Researcher: The target is sarcosine oxidase subunit gamma from Actinomycetota: MTVESLRRSPLADHPLVSGRGVRLVEVPFLTAVNVQAAPTFPTPPAGEVAAWGERSVLWLGPEEWLVVGPDGDTFDLPGGVDVSANRTTLELSGPNARDVLEKGCTLDLHPRAFSAGRCAQTTLARSQVLLWQTSDDPVYRLMVRGSFATYLADWLTDAAQEYL

The starting minibinder is: DREFFRRLIRKLDRRLERGLLSFFGVDAVVVKVEAYGDEEITRAMIEAIEKRAYEYRDDPARHGFLRMIIEELRALVRRLQQ

The predicted pose of the binder on its target:
Amino acid sequence: MTVESLRRSPLADHPLVSGRGVRLVEVPFLTAVNVQAAPTFPTPPAGEVAAWGERSVLWLGPEEWLVVGPDGDTFDLPGGVDVSANRTTLELSGPNARDVLEKGCTLDLHPRAFSAGRCAQTTLARSQVLLWQTSDDPVYRLMVRGSFATYLADWLTDAAQEYL
Amino acid sequence: DREFFRRLIRKLDRRLERGLLSFFGVDAVVVKVEAYGDEEITRAMIEAIEKRAYEYRDDPARHGFLRMIIEELRALVRRLQQ
């Protein structure tokens, strides 16, 4: 019996919301590898995300990156540590998605300051998250420690109520 | 194994030296200890990291980073005890 055959998201039984203004879903089981020093992949500028085939390379600091791939992606990076199981990814989209985030995010999310291809480690509603804007539609991904996943999902659901 | 422990501590010290304190850096340390799966090694890691947390008690970024690791490793010890 492998860990993979027993995979279950903290949000597996947690209902999420969708309406005209916002849609909140989980992107389950993304592959995520933390890499420091000596990257063997294209590296983005500070605060940005670089494409690497079907993968994305997120800047975490001057010598630190997160390489994110789809579920089932297998890659072995020198010095990389697979952290896929430690994080839950939520995706928030819709014309009011930024309005929802602004209720609890400490970053300036104005499009001139934060747009598609940007990522930042920040706090949202007292949870530490990696915020990644994947599209100017907009679409945001929020990566949070699994133990905080239900708290953040509940907060987002409440913040989203007026836009459903 | 003493070599595993020494290597992981050296990697942790390098992160502290270079300011590699991302949320995912916490995960990187914890996942390696978890994969090794040895309660005694995990407890030794906690002790070593607690010493460093005390040394960095006046550096909120490094102290906070170390405290997050300690919390996760304590949870791991509980899981290893079944």
């Amino acid at each position: 019996m492998t860990v993979e055959s027993l995979r279950r998201s903290p949000l597996a039984d947690h209902p999420l919301v969708s309406g005209r203004g916002v849609r909140l879903v989980e992107v389950p089981f993304l592959t995520a590898v933390n890499v420091q020093a000596a990257p063997t992949f294209p590296t983005p500028p500070a605060g940005e995300v670089a494409a690497w085939g079907e993968r994305s390379v997120l800047w975490l600091g001057p010598e630190e990156w997160l390489v994110v791939g789809p579920d089932g992606d297998t890659f072995d990076l020198p010095g990389g540590v697979d952290v896929s199981a430690n994080r839950t990814t939520l995706e928030l989209s819709g014309p009011n998605a930024r309005d929802v985030l602004e209720k609890g995010c400490t970053l300036d999310l104005h499009p001139r300051a934060f747009s598609a291809g940007r990522c930042a480690q920040t706090t949202l509603a007292r949870s530490q998250v990696l915020l990644w804007q994947t599209s100017d539609d907009p679409v945001y991904r929020l990566m949070v420690r699994g133990s905080f996943a239900t708290y953040l999902a509940d907060w987002l659901t409440d913040a989203a109520q007026e836009y459903l | 194994d003493r070599e595993f422990f020494r290597r992981l501590i050296r990697k942790l010290d390098r992160r502290l030296e270079r300011g590699l304190l991302s949320f995912f850096g916490v995960d990187a340390v914890v996942v390696k200890v978890e994969a090794y799966g040895d309660e005694e090694i995990t407890r030794a890691m906690i002790e070593a990291i607690e010493k460093r947390a005390y040394e960095y008690r006046d550096d909120p970024a490094r102290h906070g980073f170390l405290r997050m690791i300690i919390e996760e490793l304590r949870a791991l010890v509980r899981r290893l005890q079944q």

Modeller: All structures and binding effects here are computed predictions, not measurements.

Researcher: Could serine 22 to alanine with phenylalanine 23 to tryptophan cost the binder some grip?

Modeller: Yes, the predicted grip loosens greatly. In the binder's loop, Ala22 still touches target Leu60 but lacks the hydroxyl that hydrogen-bonded to target Glu64. On helix 2, the bulkier Trp23 trades packing against target Gln121 for Val144 and Arg145. Either edit could be responsible.

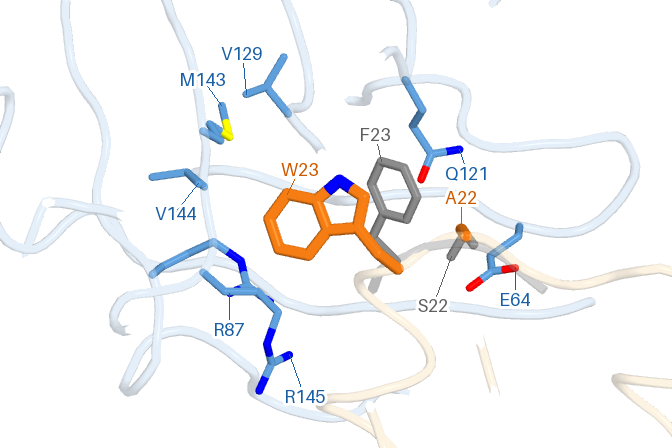
Serine 22 to alanine and phenylalanine 23 to tryptophan, old side chains gray and new orange, with target Glu64, Gln121 and Arg145 in blue. Here and below, any dashes link polar atoms that lie close in one sampled model; only those that persist from model to model count as bonds in the text.

Researcher: Would phenylalanine 23 to isoleucine with glutamate 72 to leucine mature affinity?

Modeller: No, predicted affinity erodes sharply. Phe23 lay against target Gln121 and Gln128, and Glu72 on helix 4 formed a salt bridge with target Arg145, which leucine cannot do. The variant has no reliable placement, so its contacts are unknown.

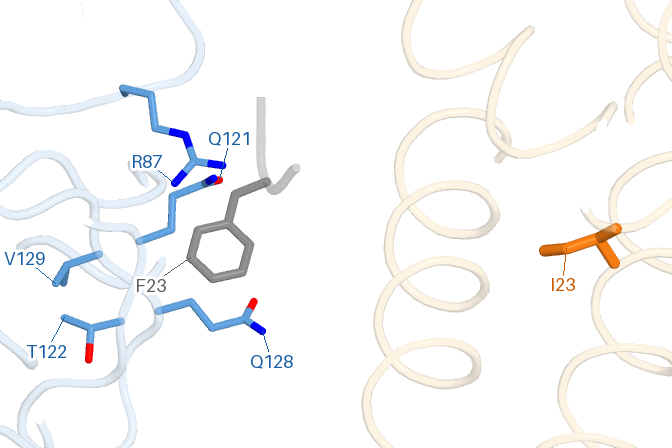
Phenylalanine 23 to isoleucine, overlaid on the incumbent's pose near target Gln121 and Gln128.

Researcher: Is binding preserved, improved or reduced following arginine 18 to asparagine and methionine 68 to threonine?

Modeller: Reduced, in the prediction. Helix 1 gives up Arg18's salt bridge to target Glu63, and the shorter, neutral asparagine finds no lasting partner. Position 68 on helix 4 only grazes the target, at Gln128 before and Arg145 after, so the lost charge pair seems the likelier cause.

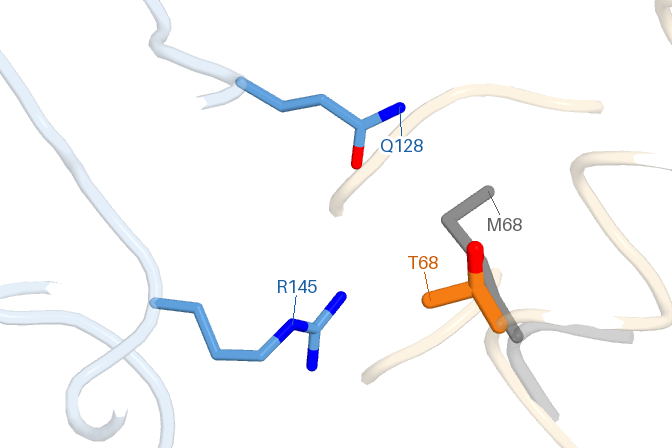
Methionine 68 to threonine, near target Gln128 and Arg145.

Researcher: Does leucine 20 to asparagine with alanine 75 to glutamate help or hurt?

Modeller: It helps predicted binding, and this variant becomes the incumbent. In the loop, Leu20 rested against target Gln36 and Glu63. Asn20 hydrogen-bonds to that glutamine and packs against target Glu63 and Glu64, while the backbone of binder Leu21 gains a bond to Glu64. An amide plausibly suits this polar patch better. Position 75 on helix 4 makes no stable contact in either design, though its effect isn't separated out.

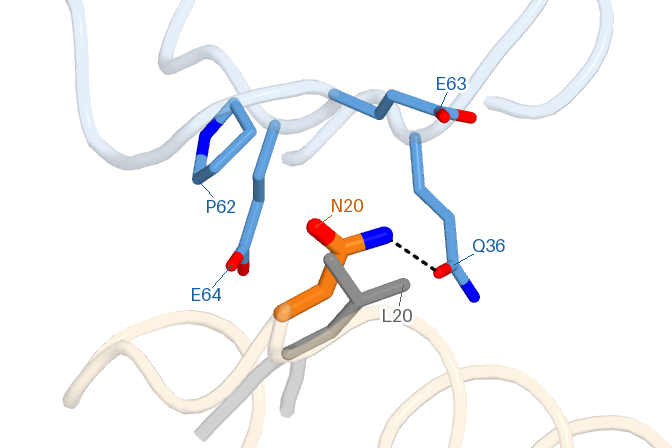
Leucine 20 to asparagine, beside target Gln36, Glu63 and Glu64.

Researcher: Is serine 22 to alanine with glutamate 72 to methionine an upgrade?

Modeller: No, a large predicted downgrade. Binder positions 21 and 22 lose their hydrogen bonds to target Glu64. Met72 still lies against target Arg145, but without the salt bridge. Both variants with Ala22 fare badly, which suggests the hydroxyl matters, though neither isolates it.

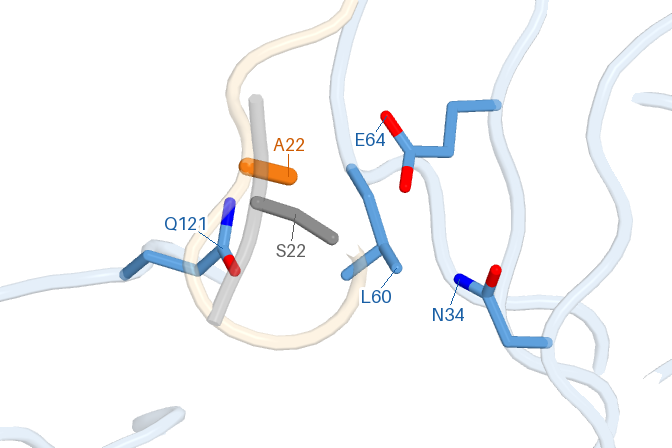
Serine 22 to alanine, near target Leu60 and Glu64.

Researcher: Could changing both phenylalanine 23 and phenylalanine 24 to methionine cost some grip?

Modeller: Yes, the modelled grip loosens. Met24 keeps the ring's target partners: Leu60, Leu66, Leu130 and Met143, a hydrophobic pocket, plus Asn34 and Arg87. Met23 also keeps its partners and adds target Arg87. The contacts don't explain the decline.

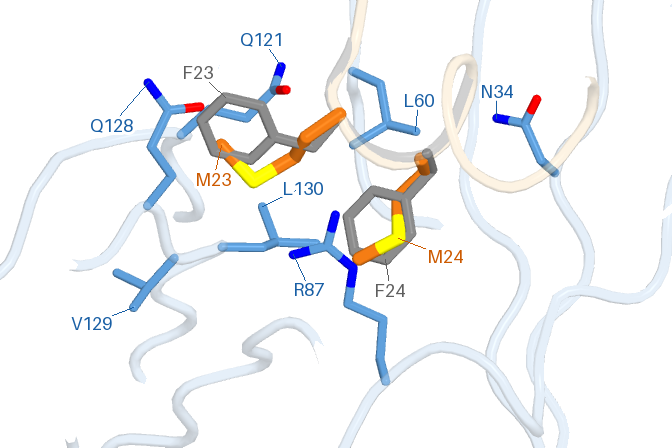
Phenylalanines 23 and 24 to methionine, among target Leu60, Arg87, Gln121 and Leu130.

Researcher: Would phenylalanine 24 to arginine count as affinity-maturing?

Modeller: No, it severely erodes predicted affinity, and no trustworthy bound arrangement emerges. The likely reason is that it puts a positive charge where the ring sat among the target's leucines, next to the already positive Arg87.

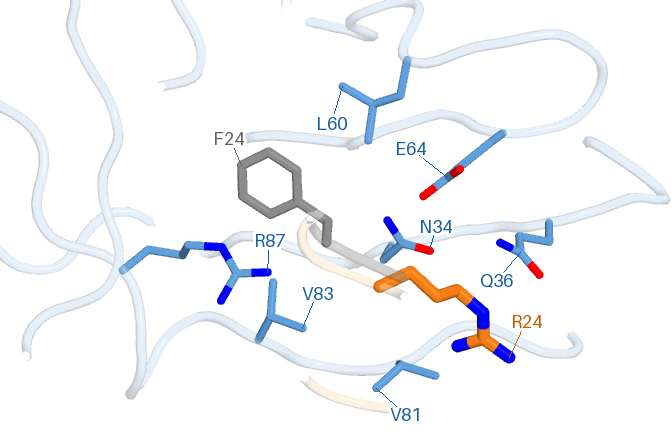
Phenylalanine 24 to arginine, with target Asn34, Leu60 and Arg87.

Researcher: Is binding preserved, improved or reduced after arginine 14 to methionine and alanine 28 to asparagine?

Modeller: Computed binding is reduced. Position 14 on helix 1 only brushes the target either way. On helix 2, Asn28 keeps alanine's packing against target Asn34 and Val81 and adds a hydrogen bond to Asn34. However, binder Asn20 stops packing against target Glu63, as does binder Glu72 against target Arg145. An added hydrogen bond need not mean a net gain.

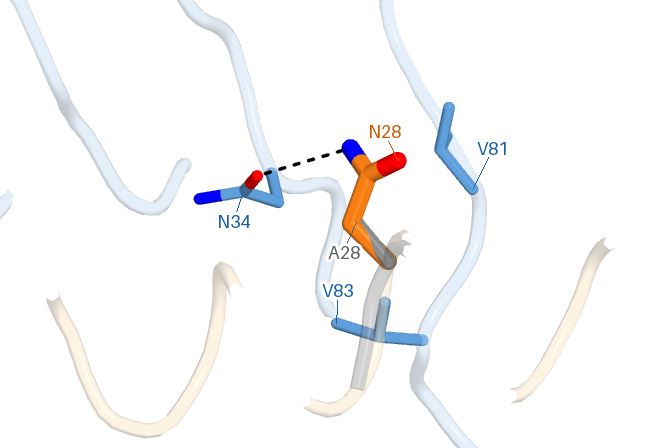
Alanine 28 to asparagine, beside target Asn34, Val81 and Val83.

Researcher: Does phenylalanine 23 to tyrosine with alanine 28 to threonine help or hurt?

Modeller: It hurts predicted binding badly. Both positions keep their packing partners, and Tyr23 adds a backbone hydrogen bond to target Arg87, so the contacts offer no explanation. Perhaps the new hydroxyls are costly to bury, or threonine's branch crowds the site.

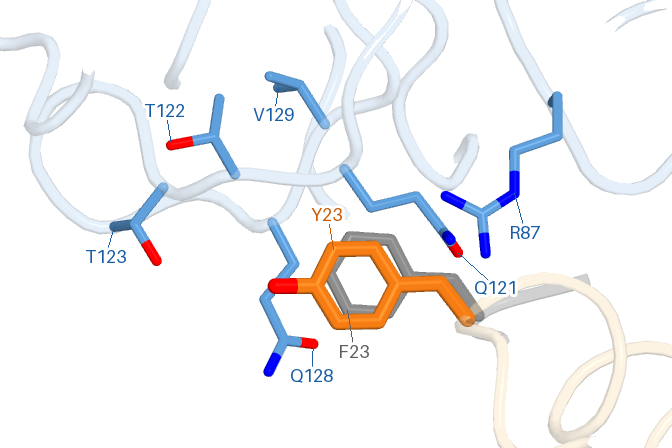
Phenylalanine 23 to tyrosine, near target Arg87, Gln121 and Gln128.

Researcher: Is arginine 15 to glutamine with aspartate 27 to glutamate an upgrade?

Modeller: No, a steep downgrade in the prediction. From helix 1, Arg15 formed a salt bridge with target Glu64, hydrogen-bonded to Asn34 and leaned on Gln36, and glutamine holds none of these. On helix 2, Glu27 keeps the bridge to target Arg87 and adds one to Arg145, but leaves Val83 and Asn86. The binder shifts, and its Asn20 loses its contacts.

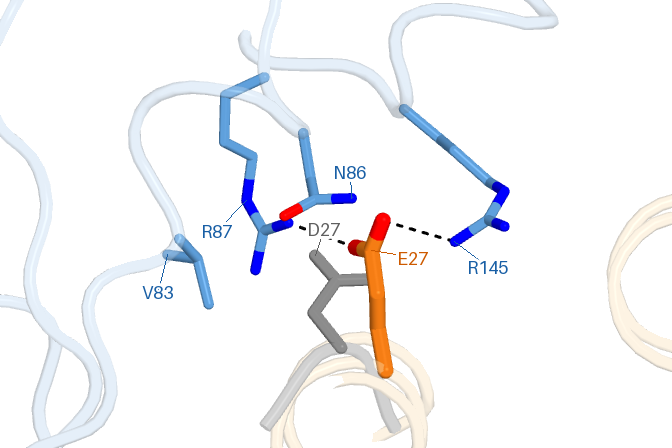
Aspartate 27 to glutamate, with target Val83, Asn86, Arg87 and Arg145.

Researcher: Could asparagine 20 to arginine with phenylalanine 24 to leucine weaken the grip?

Modeller: Yes, the expected grip is far looser. Arg20 pairs with target Glu63 but gives up the hydrogen bond to Gln36. Leu24 reaches only target Leu60, suggesting that being hydrophobic is not enough without the shape to fill the pocket. The binder also moves, losing other loop contacts.

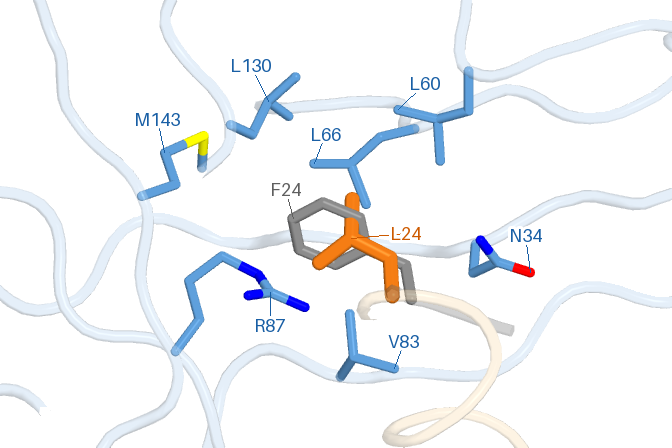
Phenylalanine 24 to leucine, among target Leu60, Leu66, Leu130 and Met143.

Researcher: Would asparagine 20 to glutamine with phenylalanine 24 to asparagine mature affinity?

Modeller: No, computed affinity falls steeply, and the variant cannot be placed with confidence. A small polar amide probably suits the ring's hydrophobic pocket poorly, though lengthening residue 20 may also disturb its bond to target Gln36.

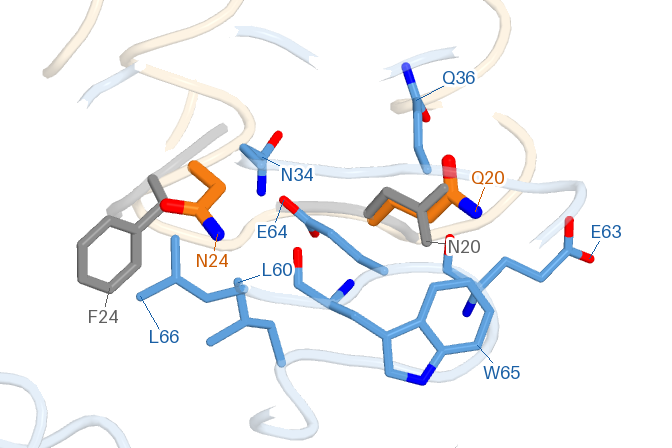
Phenylalanine 24 to asparagine and asparagine 20 to glutamine, overlaid on the incumbent's pose near target Gln36, Leu60 and Glu64.

Researcher: Is binding preserved, improved or reduced following aspartate 27 to alanine?

Modeller: Improved, by prediction, making this the incumbent. Ala27 gives up the salt bridge to target Arg87 but stays against Val83 and Asn86. Binder Phe23 gains packing with target Val144, and binder Val31 with target Asn86, while binder Asn20 moves its hydrogen bond from target Gln36 to the backbone of Pro62. Possibly, stripping water from the acid cost more than its salt bridge repaid.

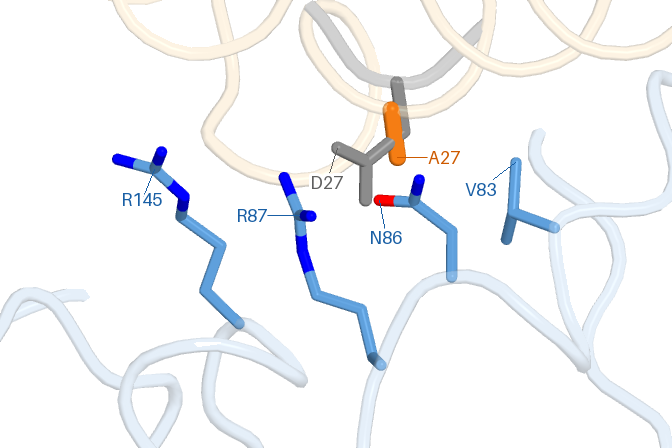
Aspartate 27 to alanine, beside target Val83, Asn86 and Arg87.

Researcher: Does phenylalanine 24 to methionine with glycine 64 to arginine help or hurt?

Modeller: It helps modelled binding, and both edits join the incumbent. Met24 keeps the hydrophobic pocket and target Arg87, losing only Asn34. On helix 4, binder Arg64 hydrogen-bonds to target Gln128, where glycine had no lasting contact, and binder Asn20 returns to target Gln36. Met24 also appeared in a losing variant, so it may be merely tolerated, with arginine supplying the gain, but neither edit is tested alone.

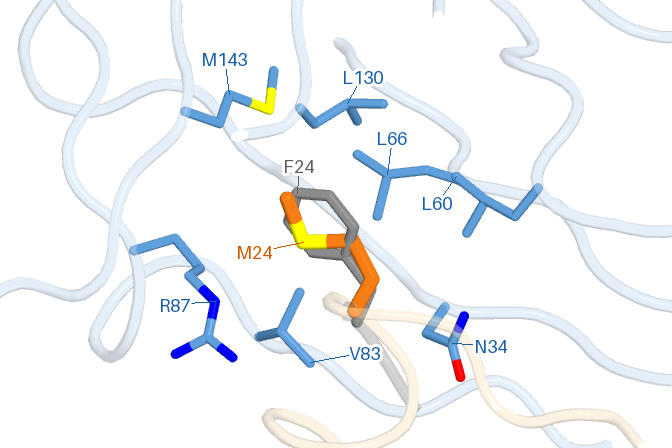
Phenylalanine 24 to methionine, among target Leu60, Leu66, Leu130 and Met143.

Researcher: Is arginine 15 to valine an upgrade?

Modeller: No, a predicted downgrade. Short, uncharged valine only skims target Gln36, losing the salt bridge to Glu64 and the hydrogen bond to Asn34. Binder Leu21 and Ser22 also lose their backbone bonds to target Glu64, so arginine may hold that glutamate in place for the loop.

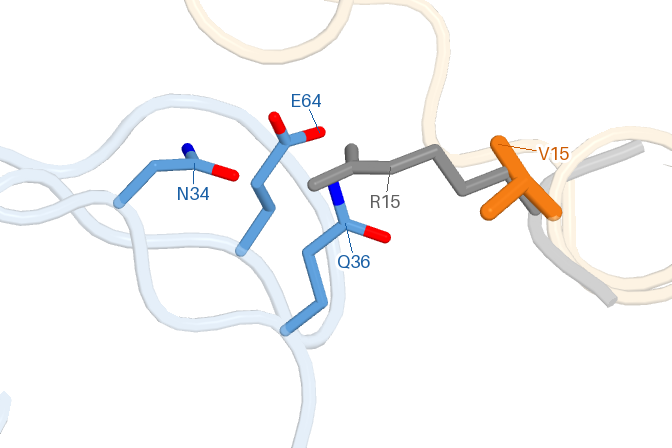
Arginine 15 to valine, near target Asn34, Gln36 and Glu64.

Researcher: Could serine 22 to valine cost the binder some grip?

Modeller: Yes, the predicted grip loosens drastically, leaving no dependable pose. Serine sat against target Leu60 and bonded to Glu64 through both backbone and side chain. Valine, like alanine earlier, lacks the hydroxyl, which is plausibly their shared problem.

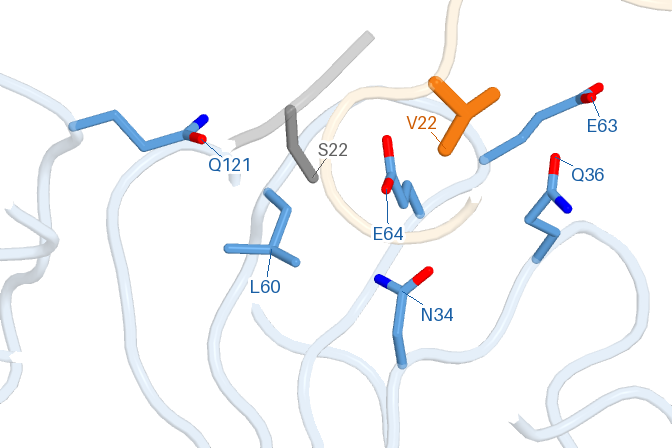
Serine 22 to valine, overlaid on the incumbent's pose near target Leu60 and Glu64.

Researcher: Which design is best overall?

Modeller: The one carrying leucine 20 to asparagine, phenylalanine 24 to methionine, aspartate 27 to alanine, glycine 64 to arginine and alanine 75 to glutamate. It is predicted to bind far better than the start, with a confidently modelled interface.

Its sequence is: DREFFRRLIRKLDRRLERGNLSFMGVAAVVVKVEAYGDEEITRAMIEAIEKRAYEYRDDPARHRFLRMIIEELRELVRRLQQ

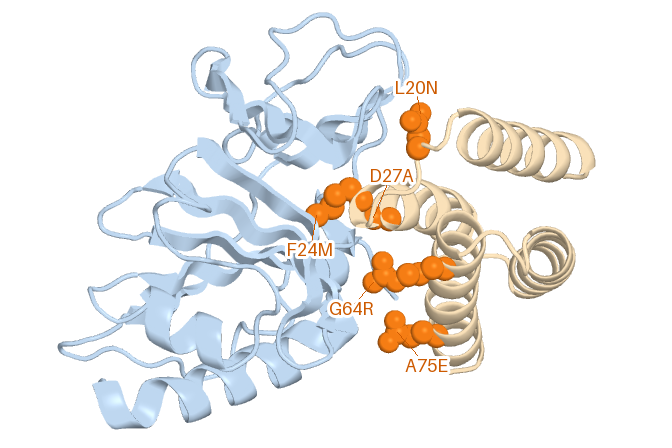
The final complex, target pale blue and binder pale orange, with side chains that differ from the start as orange spheres.

Researcher: What does this target want from a binder?

Modeller: The predictions favor polar partners around target Gln36 and Glu64: a long positive side chain at binder position 15, asparagine at 20 and serine's small hydroxyl at 22. Keeping binder Arg18 also looks useful.

On helix 2, they favor phenylalanine at 23, and methionine or phenylalanine at 24 to fill the target's leucine-lined pocket. Small alanines suit 27 and 28, against target Val83 and Val81.

On helix 4, the best model has Arg64 reaching target Gln128, Glu71 and Glu75 pairing with target Arg145, and Glu72 pairing with target Arg87, although no variant isolates these contributions.

The clearest predicted things to avoid are arginine at 24, valine at 15 or 22, and aspartate in place of alanine at 27. Every variant replacing binder Phe23 or Glu72 also fares worse, always alongside another edit. A new salt bridge or hydrogen bond seems a poor trade when it comes with disrupted loop bonds or an underfilled pocket.